Student: The target is the bacterial large ribosomal subunit protein uL22: MEAYAKAKWVGYPVNKVRLVMELIKGKDVETAINILNFTPNFAAKSIMKTLKSAVANLIDNNRETAVDTNSVFINTMYADEGPTMKRFKPRAQGRATRIRKRTSHIYIKVATKE

The starting design is an 80-residue minibinder: NNMSSSEKKRVARLRRRLIILMIRMLWYLQALAENGYDDEDLDKMVLNIAKSYNQATDEKSLKKVMETAEAAIKKLEKLL

Co-folded model of the target and the binder:
Amino acid sequence: MEAYAKAKWVGYPVNKVRLVMELIKGKDVETAINILNFTPNFAAKSIMKTLKSAVANLIDNNRETAVDTNSVFINTMYADEGPTMKRFKPRAQGRATRIRKRTSHIYIKVATKE
Amino acid sequence: NNMSSSEKKRVARLRRRLIILMIRMLWYLQALAENGYDDEDLDKMVLNIAKSYNQATDEKSLKKVMETAEAAIKKLEKLL
Repeated sequence: MEAYAKAKWVGYPVNKVRLVMELIKGKDVETAINILNFTPNFAAKSIMKTLKSAVANLIDNNRETAVDTNSVFINTMYADEGPTMKRFKPRAQGRATRIRKRTSHIYIKVATKE
Repeated sequence: NNMSSSEKKRVARLRRRLIILMIRMLWYLQALAENGYDDEDLDKMVLNIAKSYNQATDEKSLKKVMETAEAAIKKLEKLL
């Protein structure tokens, strides 16, 4: 059994997302969630949300099967670079500083081992 | 590789400790980035350690990853 989820326009550079992904690559879902809970940035939160969505899709697609969550693992996971967004940060006296916010697109597929 | 029960336990301990060290590296990278040190070479260093961790299959290779991880921790701590 397999299912996937995507997250688009995640507000982190792809290299930061891929760092977190490498830590959880190939792990069972329970272990991956534990690692992500201790990981320090919002990329980890976005990855965890997407991972949980993939697991929910697996359960929803197979409602007549008792899915053993201990048997669910990350099968495929990658991130692609999204567009860079231009933002302004307010400064005193009406001046604004232009900032650049890089984005990523996340794909996570989970599967049962059996 | 056919590992003994004793070697399996040592490998598991090394893997758990390496996960903790790599999480600490991410904490250091985040702190450095917040202070203006968002250095892609540091990101690549940590990524390569994580890849080496994932490729390691036995105690010998995990010990090499551990040495590299400990050196990386010391490097990151000096930059804070």

Where do they meet?

Tutor: At a mostly helical site, where target L19, L23, I35, F38 and P40 form a nonpolar surface beside charged K16, R18 and E22. The binder's first helix presents I19, M22, I23, L26, W27 and Q30, a loop supplies D38, and the second helix adds E40, D43, V46, L47, A50, K51 and N54. All structures and outcomes here are computed predictions, not measurements.

Student: What does the first trial, L47M, do?

Tutor: Predicted binding is improved. Leucine touches target L19 and E22; methionine keeps both and reaches R18, probably because it is longer and more flexible. Binder L26 loses its contact with target P40, but this design becomes the incumbent, the running best on which swaps are made and judged.

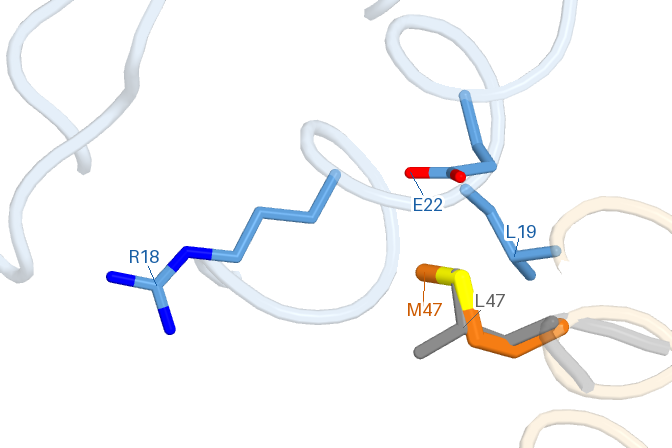
L47M is shown with the old side chain gray, the new one orange, and target R18, L19 and E22 blue. Each close-up shows one of several predicted models, with close polar atoms joined by dashes; the text counts only contacts that most of the models share.

Student: And D43N, on the same helix?

Tutor: The modelled interface deteriorates sharply. Aspartate forms a salt bridge with target K16, hydrogen-bonds to N15 and rests against L19. Asparagine only grazes K16. The two are similar in size, so the negative charge seems to hold these contacts together.

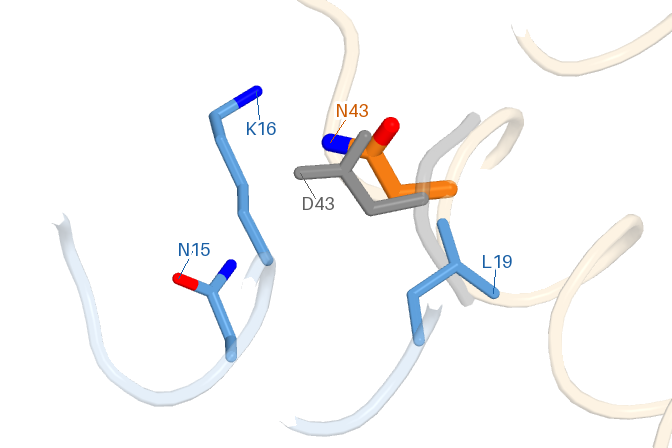
D43N is shown with target N15, K16 and L19.

Student: What about D38E in the loop?

Tutor: Predicted binding is reduced. Both acids form a salt bridge with target K16, so the contacts don't explain the loss. Glutamate's longer chain may be harder to hold in place.

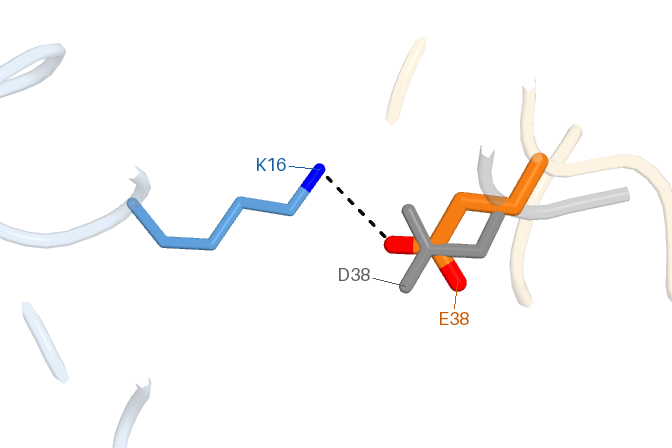
D38E appears beside target K16.

Student: How does N54D fare?

Tutor: It greatly reduces predicted binding. Asparagine hydrogen-bonds to the backbone and side chain of target E22. Aspartate cannot donate those bonds and brings a like charge close to E22. Its new salt bridge with target K25 apparently cannot compensate.

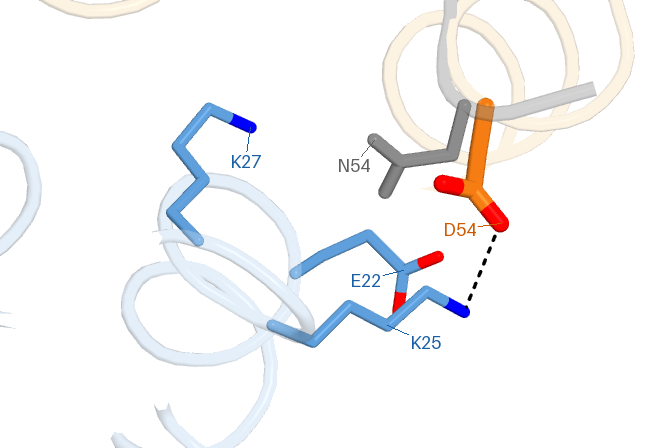
N54D is drawn with target E22, K25 and K27.

Student: What happens with D38G?

Tutor: There is a large deterioration in the modelled interface. Glycine has no side chain, so the salt bridge to target K16 disappears and nothing steady replaces it. The binder's loop may also loosen.

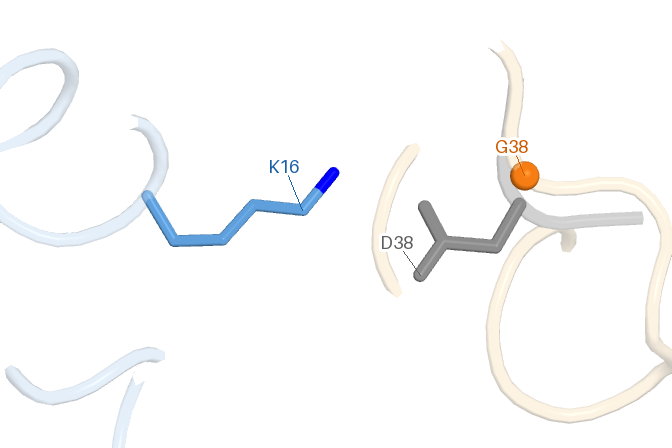
D38G is shown with target K16.

Student: And Q30L, on the first helix?

Tutor: Predicted binding is much reduced. In the incumbent, glutamine lies against target N41, and leucine does too. Binder L26 gains target V20, while binder D43 loses target L19. A wholly nonpolar side chain may suit this polar spot poorly.

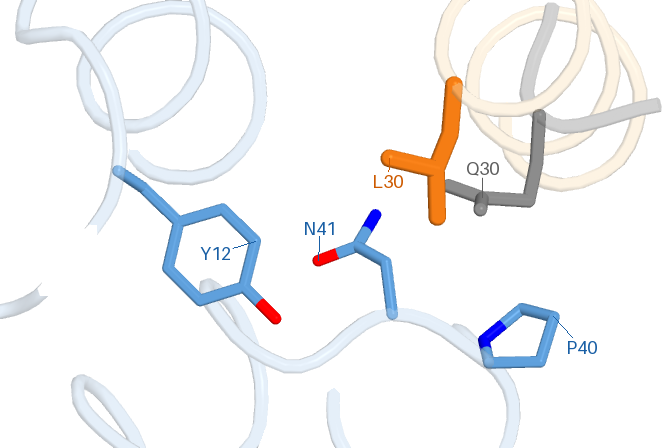
Q30L appears with target Y12, P40 and N41.

Student: What does L26I do?

Tutor: Predicted binding is essentially unchanged, and the incumbent keeps leucine. Isoleucine retains target L19 and adds L23 and T39, so touching more residues need not mean a better fit.

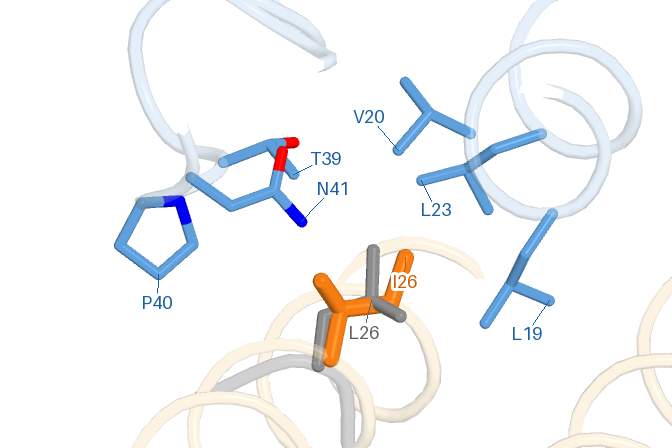
L26I is drawn among target L19, V20, L23, T39, P40 and N41.

Student: How about A50N, on the second helix?

Tutor: The modelled interface deteriorates severely. Alanine sits against target E22, but the variant cannot be placed reliably, so its contacts are unknown. One possibility is that a polar amide gives up water here without finding hydrogen-bond partners.

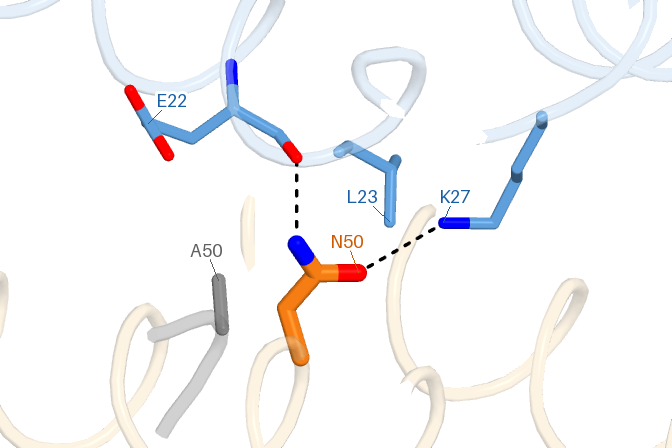
A50N is shown with target E22, L23 and K27.

Student: And Y53F?

Tutor: This swap reduces predicted binding. The binder's tyrosine only brushes target K27, and phenylalanine makes no lasting contact. Binder L26 also loses target L19. The hydroxyl seems useful, though so faint a contact hardly explains why.

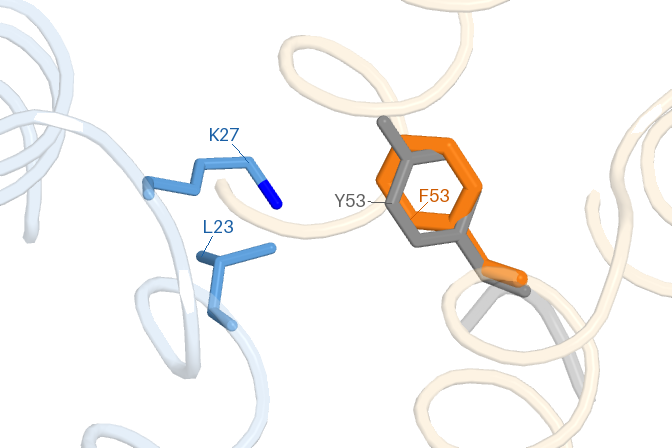
Y53F appears with target L23 and K27.

Student: What comes of I23L+M47Y?

Tutor: Predicted binding stays about level, so neither swap is kept. At binder position 23, leucine retains target F38 and adds target L23 and T39. Tyrosine at 47 meets target R18, L19 and E22, as methionine does. Binder L26 and Q30 both gain target P40. The swaps could each be neutral or could offset one another.

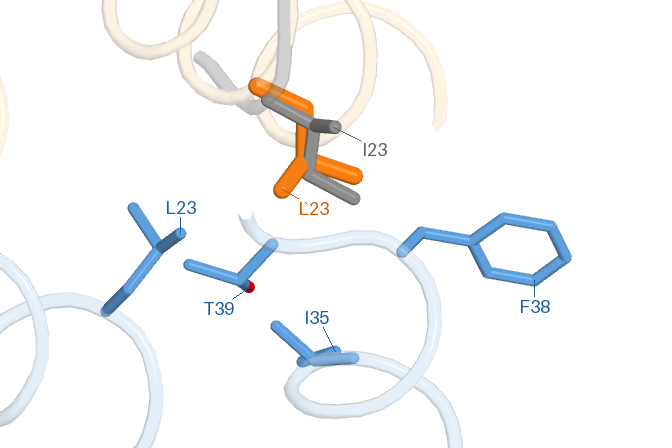
I23L is drawn with target L23, I35, F38 and T39.

Student: And L26A+W27A?

Tutor: The modelled interface deteriorates. Position 26 goes from resting on target L19 to skimming L19 and N41, while 27 still touches P40. Binder Q30 gains a hydrogen bond to target Y12, but binder D43 loses target L19. Lost nonpolar bulk is a plausible cause, though neither swap can be singled out.

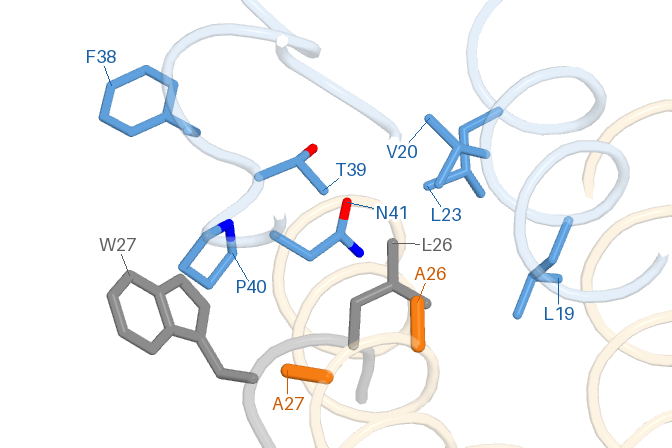
L26A+W27A is shown with target L19, V20, L23, F38, T39, P40 and N41.

Student: How does M22L+Q30L do?

Tutor: Predicted binding is strongly reduced. Position 22 keeps target L23, which binder I19 now touches too. Position 30 trades target N41 for a faint contact with Y12, and binder D43 loses target L19. Q30L alone causes a large loss, so this says little about M22L.

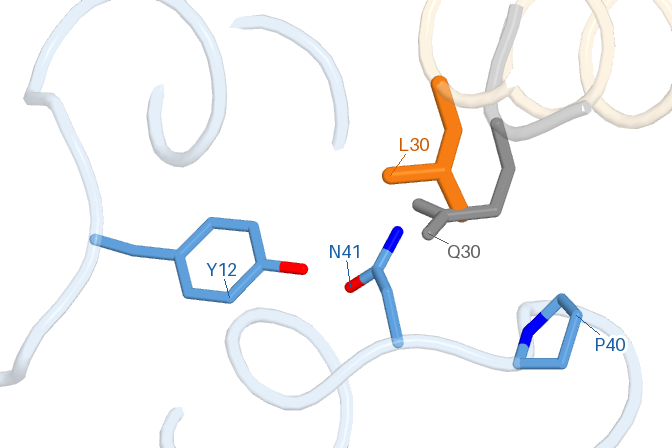
Q30L is drawn with target Y12, P40 and N41.

Student: What about Q30N+M47Q?

Tutor: Together they make the modelled interface deteriorate markedly. The shorter asparagine scarcely reaches target N41 and F42, while glutamine at 47 keeps L19 but loses R18 and E22. Both helices give up contact, and this trial cannot divide the blame.

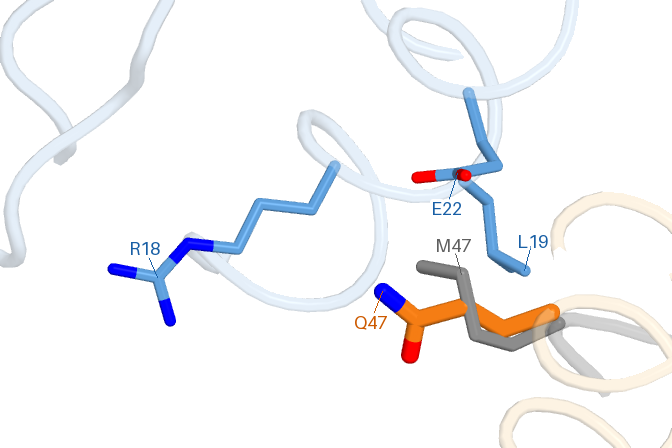
M47Q appears with target R18, L19 and E22.

Student: And I19F, on the first helix?

Tutor: Predicted binding is reduced. Either side chain lies against target I35, and binder I23 even gains target T39. The contacts offer no clear reason, although a rigid ring may fit less comfortably.

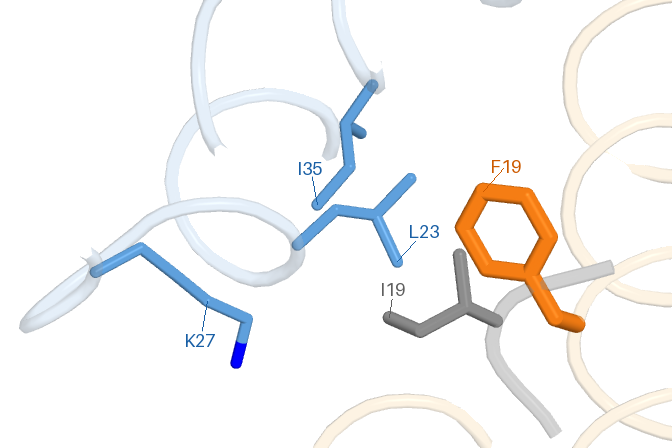
I19F is shown with target L23, K27 and I35.

Student: What does M47Q do alone?

Tutor: It brings a large reduction in predicted binding. Again, target L19 stays in contact while R18 and E22 drop away. Glutamine is about as long as methionine, which suggests that the carbon stems of those charged residues favor a less polar partner.

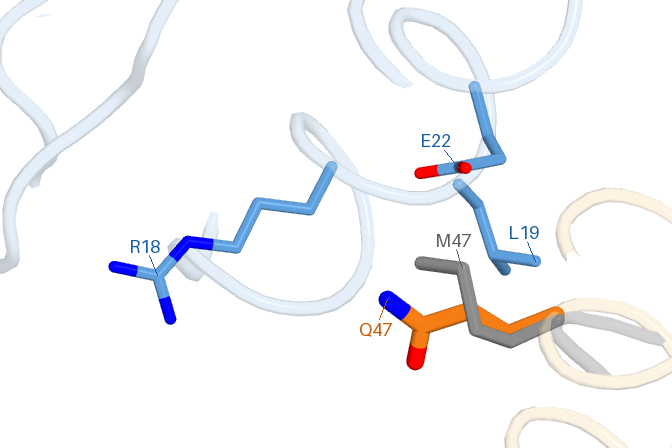
M47Q is drawn beside target R18, L19 and E22.

Student: How about N2H+Q30K?

Tutor: The modelled interface improves, and both swaps join M47 in the incumbent. Position 2, near the binder's N-terminus, has no stable target contact before or after. Position 30 shifts from target N41 to P40, and binder L26 regains P40 too. Lysine is the likelier contributor, perhaps by offering a carbon stem while keeping a polar tip, but neither swap is tested alone.

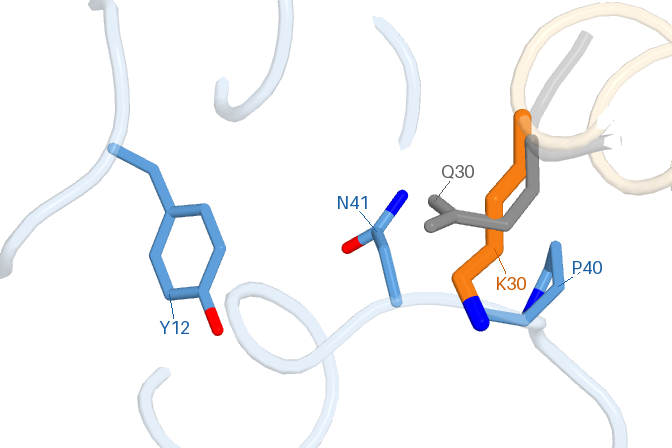
Q30K appears with target Y12, P40 and N41.

Student: What happens with D38V?

Tutor: Predicted binding is sharply reduced. Valine loses the salt bridge to target K16 and finds no steady substitute. With glycine also faring badly, the missing charge is the simplest shared explanation.

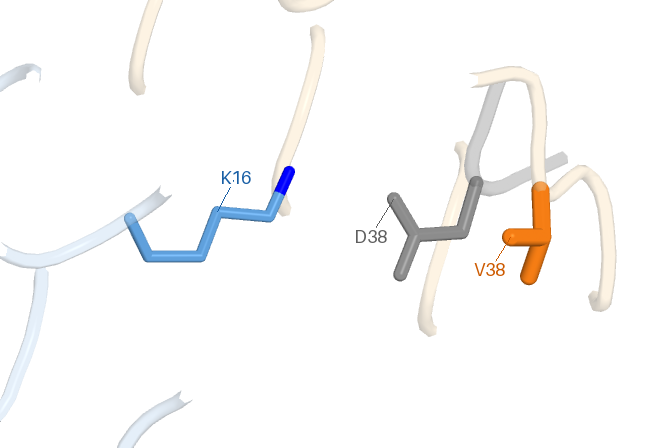
D38V is shown beside target K16.

Student: And A50D?

Tutor: The modelled interface deteriorates greatly. Alanine's contact with target E22 gives way to a complex too uncertain to interpret. Repulsion from E22 is plausible, but neutral asparagine also does poorly, so polarity itself may be the trouble.

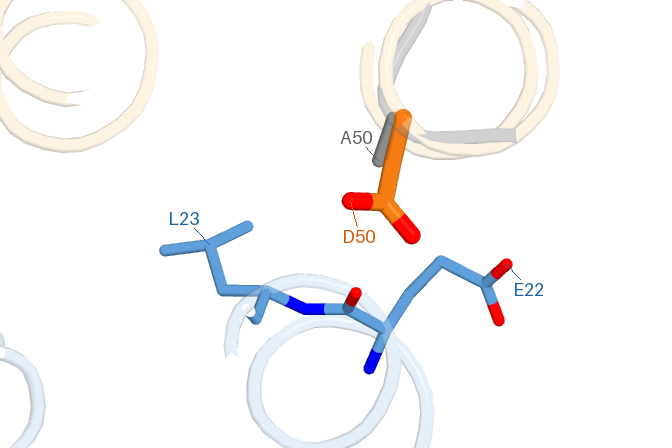
A50D, laid onto the earlier design's pose, is drawn with target E22 and L23.

Student: And A50L?

Tutor: Predicted binding is improved, making this the incumbent. Alanine touches only target E22, whereas leucine also reaches L19 and L23. There appears to be room for a larger side chain if it matches that nonpolar patch.

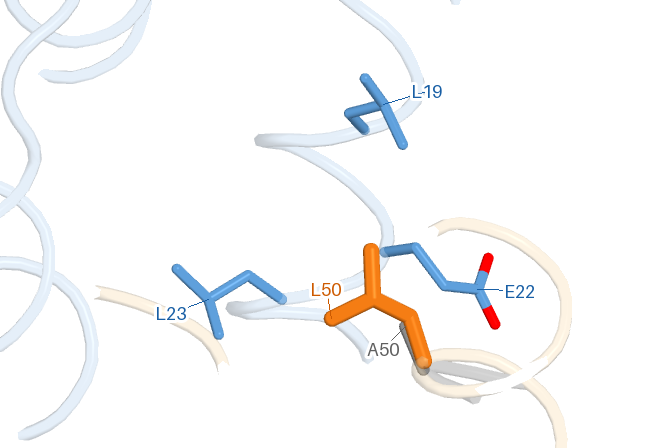
A50L is shown with target L19, E22 and L23.

Student: Which design is best overall?

Tutor: The one carrying N2H+Q30K+L47M+A50L: NHMSSSEKKRVARLRRRLIILMIRMLWYLKALAENGYDDEDLDKMVMNILKSYNQATDEKSLKKVMETAEAAIKKLEKLL

Its predicted binding is greatly improved over the start, and its interface is modelled with confidence.

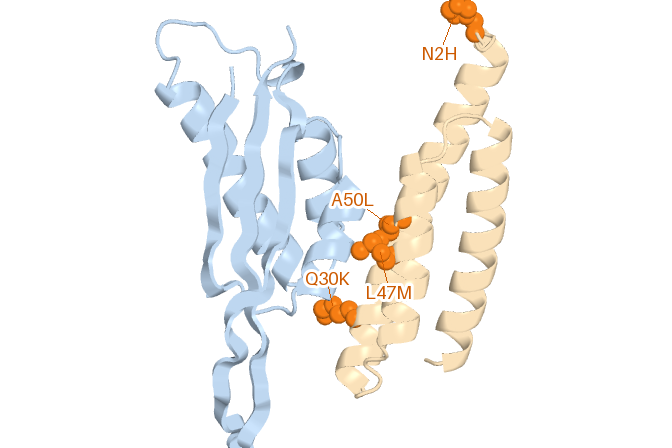
The final complex has the target pale blue, the binder pale orange, and side chains that differ from the start as orange spheres.

Student: So what does this target want from a binder?

Tutor: The predictions favor a nonpolar center with specific polar contacts around it. Binder I19, M22, I23, L26 and W27 cover target I35, L23, F38, L19 and P40, with W27 also hydrogen-bonding to the F38 backbone. On the second helix, V46, methionine at 47 and leucine at 50 gather around target L19. At the edges, the predictions favor aspartates at 38 and 43 for target K16, asparagine at 54 to donate hydrogen bonds to target E22, and probably lysine at 30 against target P40.

They disfavor removing either aspartate's charge, lengthening 38, or placing an acid at 54. They also count against asparagine or aspartate at 50, glutamine at 47, leucine at 30, phenylalanine at 19 or 53, and trimming 26 and 27 together to alanine.